# Nanobody variants against a DUF2218 domain-containing protein

The target is a DUF2218 domain-containing protein from Alphaproteobacteria.

Target sequence: MSEPVTLLAEARVETPAASRYLAQLCKHWSHKFPETVFSPERGVVPFGEGRSATFEADAEGLTLRVAAPDLARLTRLEAVVAEHLTRFAARENLGGIAWTRLA

Starting nanobody, numbered sequentially along the chain: ELQLVESGGGLVQAGGSLTVSCAASGRGFRIIAMAWSRQAPGKERELVAGIFDEGGTFYADTVKGRFTISRDNAKNTLYLQMNSLKPEDTAMYYCAAIASRRGKNRGYQAYWGQGTQVTVSG

A model of the two together, with the target as the first chain:
């Protein structure tokens, strides 16, 4: 079998609370995905079956990246990650999260 | 293939200490994080501690202050120093690496070892 193709998407959200949201996202998924690892600045969630999310926080914002083996699963991950971030950030009202497909 | 081999498990008295280690081997992988997870009988596997290639760490609340994760990058070896052990720490301890294959297809996958048993008698 040839190696699976990995499709990637990225979003950037400006917020002074990036590290807190990163921790909330990673802690949430660590219950079901025990390989989840995070620090105040980085997080990675391996969802399995070629799917993953990564998070990077700095003082100005949070970068979200998702990877999946096909477009349908990539689109679903974009939606899942955005929905969870929006819920954790409800008080801040981040607005829509725009994804850019990287490959 | 990326391979992980744990060692150092055993029987220890409550209040005691133990170090477990994990050697990673394999070519063509970039390891961005390593972690220890544990699974007690009848329970789901849970993350215990993790460390990124750049040194950032994470600890489960149940082990903070008692366990220390560290990594020797030159030897590709992960360590977990466990102090003040309690009977509820009894579990199979699994080493995990989060890595991607080097090249154009850059997703991250988890790789697991076979585990090493830690038993804390009390």
């Amino acid at each position: 079998m040839s190696e699976p193709v990995t499709l990637l998407a990225e979003a950037r959200v400006e917020t002074p609370a990036a590290s807190r949201y990163l921790a909330q996202l990673c802690k949430h998924w660590s219950h079901k995905f025990p390989e989840t690892v995070f620090s105040p600045e980085r997080g990675v969630v391996p969802f399995g079956e070629g799917r993953s999310a990564t998070f990077e926080a700095d003082a100005e914002g949070l970068t979200l990246r998702v990877a999946a083996p096909d477009l349908a699963r990539l689109t679903r991950l974009e939606a899942v990650v955005a929905e969870h971030l929006t819920r954790f950030a409800a008080r801040e009202n981040l607005g829509g999260i725009a994804w850019t497909r990287l490959a | 293939e990326l391979q992980l081999v744990e060692s150092g498990g055993g029987l220890v008295q409550a209040g005691g200490s133990l170090t477990v280690s994990c050697a990673a081997s394999g070519r063509g992988f970039r390891i961005i994080a390593m972690a220890w997870s544990r699974q007690a009988p009848g329970k789901e596997r849970e993350l215990v501690a993790g460390i990124f290639d750049e040194g950032g760490t994470f600890y489960a609340d149940t082990v903070k202050g008692r366990f220390t994760i560290s990594r020797d990058n030159a030897k590709n070896t992960l360590y977990l120093q466990m102090n003040s052990l309690k009977p509820e720490d009894t579990a199979m301890y699994y080493c995990a690496a989060i890595a991607s294959r080097r090249g154009k297809n850059r997703g991250y996958q988890a790789y697991w070892g076979q585990g090493t048993q830690v038993t804390v008698s009390g």

All structures and outcomes here come from computed predictions of the binding interface, not from measurements.

## 1. R106→T

R106, in the binder's CDR3, only grazes target T6 and L8. Replacing it with threonine is expected to hurt, so the starting design remains the baseline. The variant has no reliable predicted pose, and such light contacts do not explain the loss.

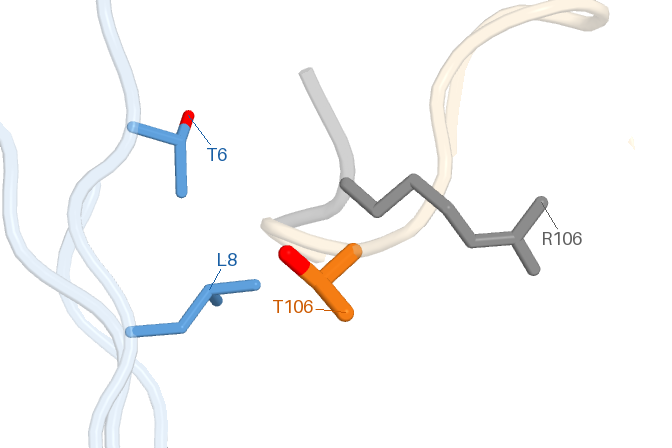
R106→T near target T6 and L8, with the old side chain gray, the new one orange and target residues blue. Throughout, dashed lines are the polar contacts of just the one model drawn; the description keeps to bonds found in a majority of the models.

## 2. I98→H

I98 in CDR3 rests against target E35, V37, V44 and P46. With histidine, the model finds binding far less likely and cannot place the binder confidently. A rigid, polar ring probably suits this largely hydrophobic patch poorly.

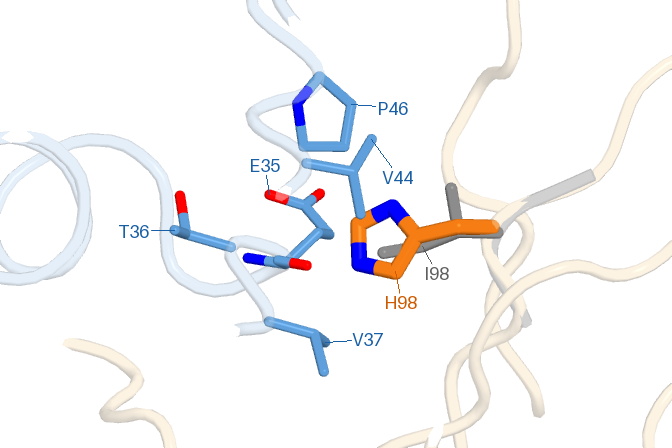
I98→H laid onto the baseline pose, with target E35, T36, V37, V44 and P46.

## 3. G56→T

G56 in CDR2 brushes target S39. Threonine here is expected to hurt. Its contacts are uncertain, but the loop may need glycine's backbone freedom or lack room for a branched side chain.

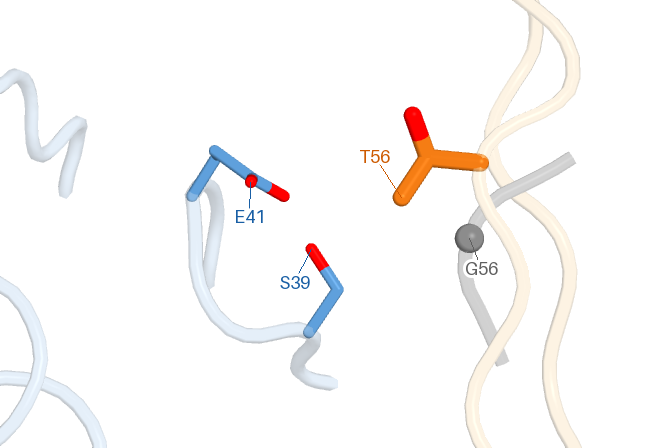
G56→T beside target S39 and E41.

## 4. F58→W

The binder's F58, in CDR2, lies against F38 on a target strand. By the model, the tryptophan variant is much less likely to bind. No dependable pose emerges; the larger ring may be hard to fit alongside the strand.

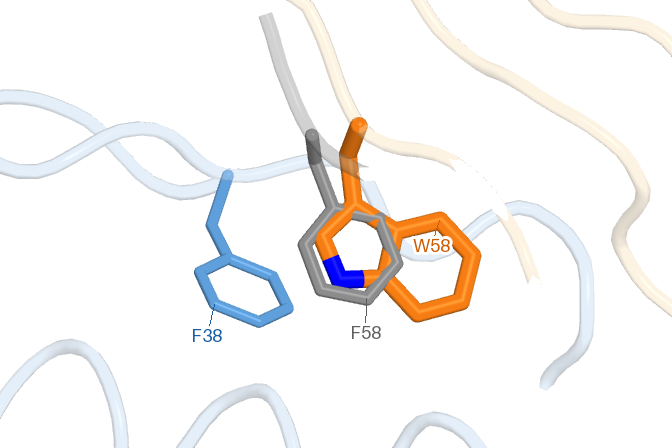
F58→W next to target F38.

## 5. Y108→K

Y108 in CDR3 covers the target's strand residues V44 and T54. Lysine is expected to hurt badly, and the binder's placement becomes uncertain. The likely cost is trading a broad ring, well suited to covering these side chains, for a flexible, charged one.

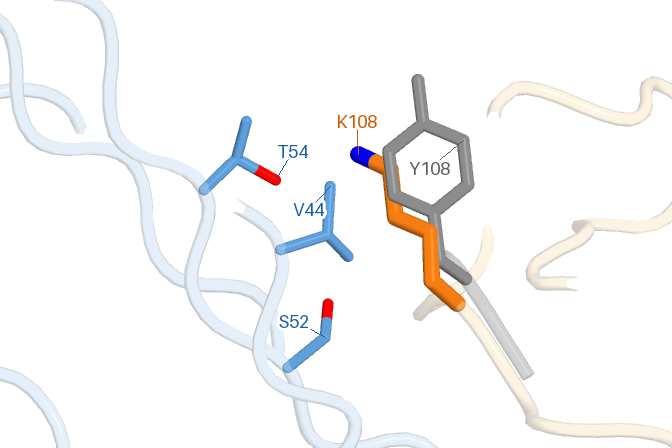
Y108→K with target V44, S52 and T54.

## 6. D53→Q/E54→W/G107→K

In CDR2, D53 and E54 both form salt bridges with target R42, and E54 also leans on it. G107 in CDR3 skims target T6, S52 and A67. Together the edits make predicted binding far less likely, with no trustworthy pose. Losing both acidic partners of the arginine is a plausible cause, though it cannot be separated from the added bulk or the new lysine.

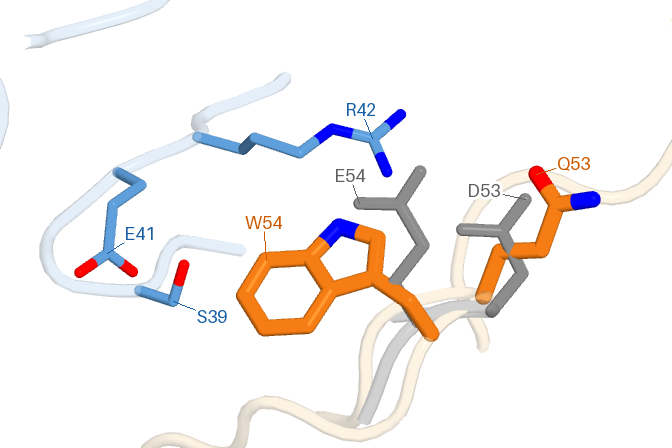
D53→Q and E54→W laid onto the baseline pose, with target S39, E41 and R42.

## 7. A110→Y

A110 in CDR3 sits against target E35 and P46. The model rates the tyrosine variant less likely to bind and leaves its contacts unresolved. A space that suits a methyl group may be too tight for an aromatic ring.

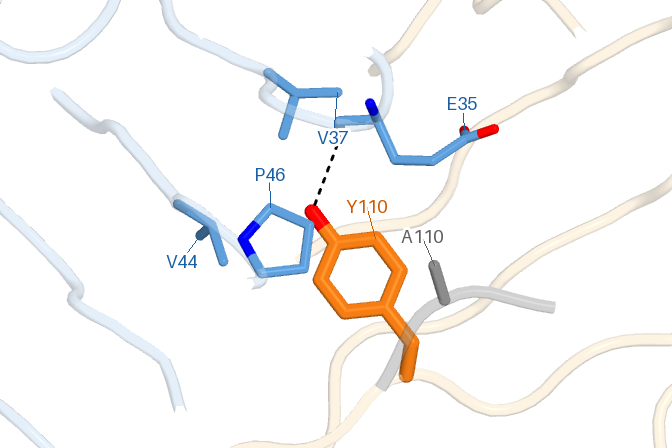
A110→Y among target E35, V37, V44 and P46.

## 8. I51→Y/G56→L/R101→Y

I51 and G56 in CDR2 make glancing contact with target V37 and S39, respectively, while R101 in CDR3 forms a salt bridge with target E3. This combination is expected to hurt greatly. Without a reliable pose, crowding around CDR2 and loss of the charge pair both remain possible reasons, and no single edit can be blamed.

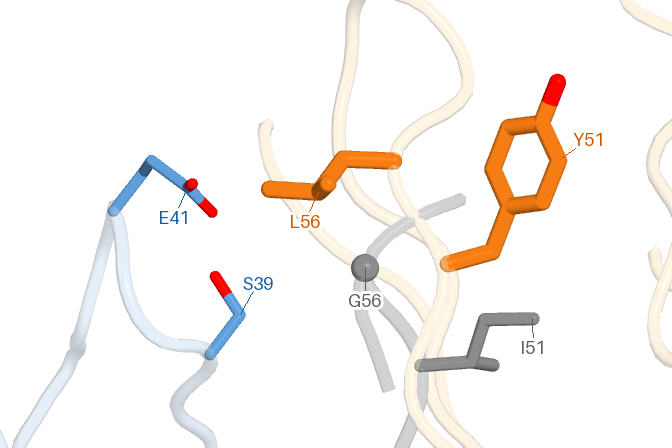
I51→Y and G56→L, with target S39 and E41.

## 9. D53→R

The binder's D53 pairs its negative charge with target R42. Reversing that charge lowers the modelled likelihood of binding. The new geometry is uncertain, but the edit probably turns an attraction into repulsion between arginines.

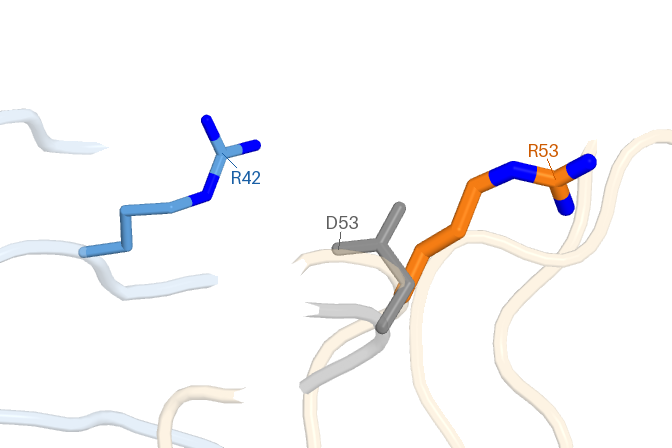
D53→R beside target R42.

## 10. F58→Q

F58 in CDR2 contacts target F38 through a side chain that has no polar group. Glutamine is expected to help greatly, and this variant becomes the baseline.

Q58 still rests against F38 and adds a hydrogen bond to its backbone, while binder I98 and A110 lose contact with target P46. The amide appears to satisfy an exposed backbone group on the strand. That fits the poor result with tryptophan: a well-placed polar group seems worth more here than aromatic surface.

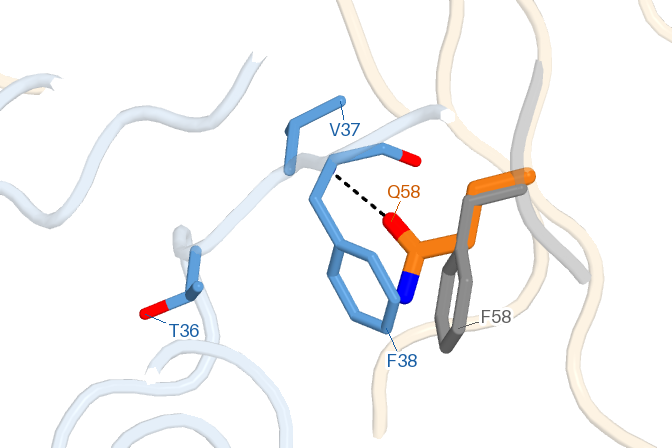
F58→Q alongside target T36, V37 and F38.

## 11. R30→S/I32→L/R106→S

In CDR1, R30 has no consistent target contact and I32 touches target V44; R106 in CDR3 only just reaches target T6. The variant is more likely to bind, by the model, and all three edits enter the baseline.

L32 keeps the V44 contact, S30 still has no regular partner, and S106 grazes T6. Elsewhere in the binder, I98 regains target P46, K104 meets target E3, and the N105 backbone hydrogen-bonds to T6. CDR3 may be settling more closely onto the target, but the gain cannot be assigned to one edit.

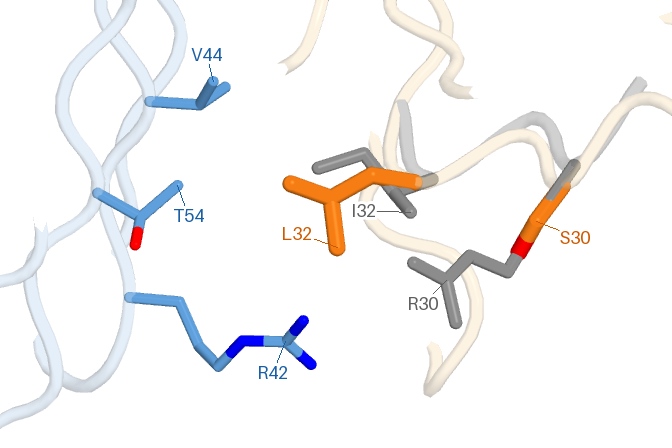
R30→S and I32→L, with target R42, V44 and T54.

## 12. F52→W/Q58→V/N105→T

F52 in CDR2 nestles among target V37, F38, S39, R42, G43 and V44. Binder Q58 touches F38 and bonds to its backbone, and the backbone of binder N105 bonds to target T6. The edits are expected to hurt severely.

W52 keeps most of the old packing and hydrogen-bonds to S39. V58 touches S39 instead of F38, T105 has no lasting contact, and binder E54 stops packing against R42. The new hydrogen bond apparently fails to offset the losses, though the three effects are entangled.

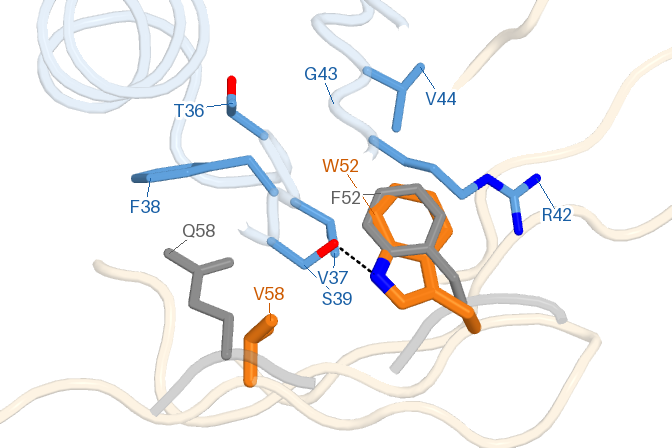
F52→W and Q58→V, with target T36 to S39 and R42 to V44.

## 13. F52→W

This edit alone enlarges the binder ring that spans target V37 to S39 and R42 to V44. Binding becomes far less likely in the model, which settles on no clear pose. Phenylalanine probably fits this site closely, and tryptophan could account for much of the previous variant's loss.

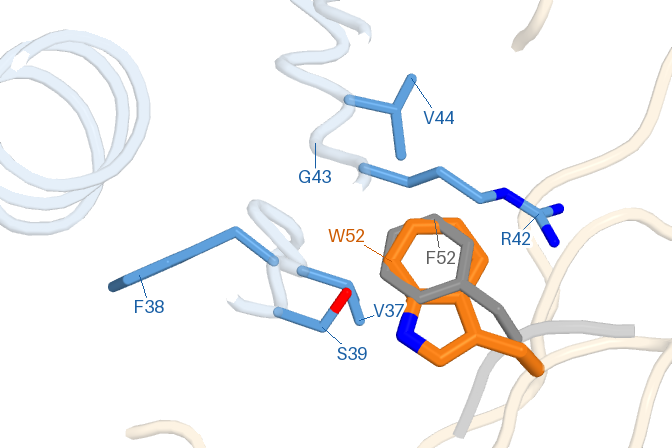
F52→W among target V37, F38, S39, R42, G43 and V44.

## 14. I98→V

In the baseline, binder I98 contacts target V44 and P46. Shortening it by one carbon is expected to hurt a great deal. V98 reaches the same residues, but binder K104 loses target E3 and binder N105 loses its bond to target T6. Isoleucine's extra volume may help position the rest of CDR3.

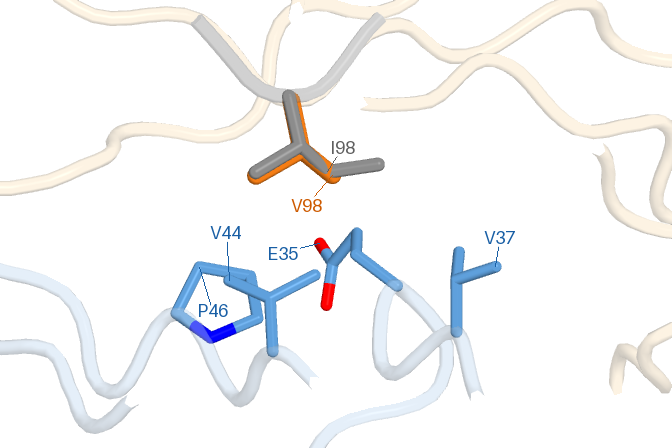
I98→V with target E35, V37, V44 and P46.

## 15. Q58→F

Binder Q58 lies against target F38 and hydrogen-bonds to its backbone. With the starting phenylalanine restored, the design is far less likely to bind, by the model.

F58 keeps the packing but cannot make the bond. Binder I98 gains target E35, while the links from binder K104 and N105 to target E3 and T6 disappear. The reversal supports the inference that glutamine's hydrogen bond matters.

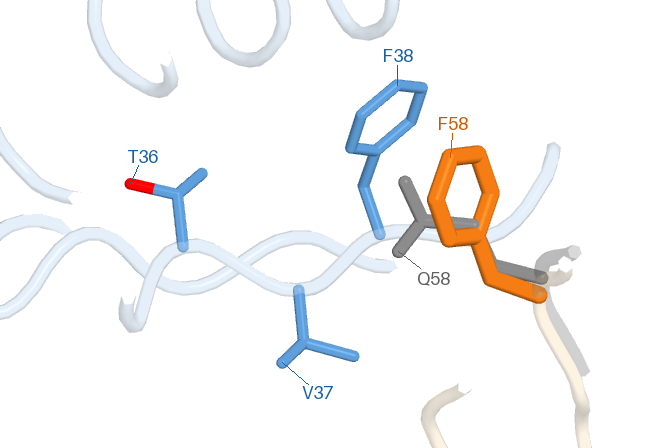
Q58→F alongside target T36, V37 and F38.

## 16. G107→A

G107 in CDR3 makes only faint contact with target T6, S52 and A67. Alanine is expected to help, and it joins the baseline. A107 sits against target G50 and R51. Its methyl group probably fills a small gap, and it may also make the loop less flexible.

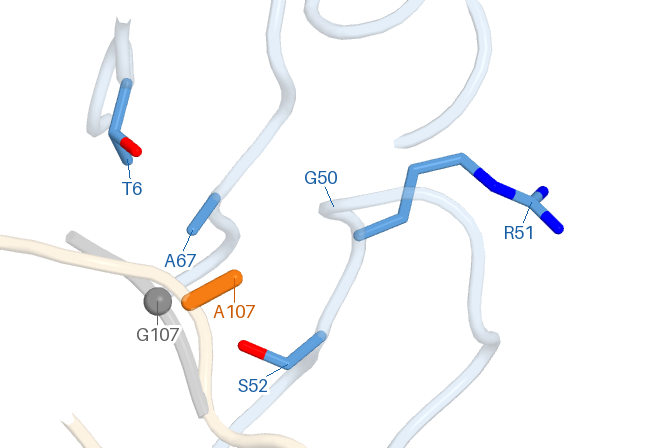
G107→A with target T6, G50, R51, S52 and A67.

## The final design and what the target favors

The best design carries R30→S/I32→L/F58→Q/R106→S/G107→A. Its interface is confidently predicted, and the model finds it far more likely to bind than the start.

Final sequence: ELQLVESGGGLVQAGGSLTVSCAASGRGFSILAMAWSRQAPGKERELVAGIFDEGGTQYADTVKGRFTISRDNAKNTLYLQMNSLKPEDTAMYYCAAIASRRGKNSAYQAYWGQGTQVTVSG

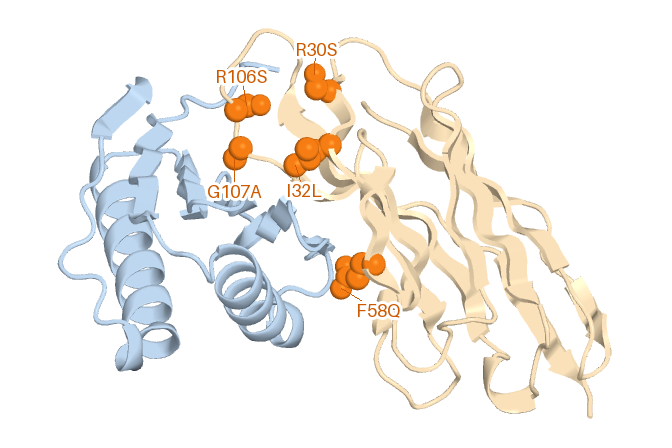
The final complex, with the target pale blue, the binder pale orange and side chains that differ from the start as orange spheres.

The predictions favor closely fitted hydrophobic cover over target V37, V44 and P46, supplied by binder L32, A33, F52, I98 and Y108. Size matters along with chemistry: phenylalanine is preferred to tryptophan at 52, and isoleucine to valine at 98.

Around this core, they favor specific polar partners. Binder Q58 bonds to the backbone of target F38 and is the best-supported single gain. The binder's acidic D53 and E54 pair with target R42, and its framework W112, never varied, hydrogen-bonds to target E35. Small side chains suit other binder positions: glycine at 56 and alanine at 107 and 110.

On the binder, the predictions argue against aromatic rings at 58, histidine at 98, positive charge at 53 or 108, and extra bulk at 52, 56 or 110.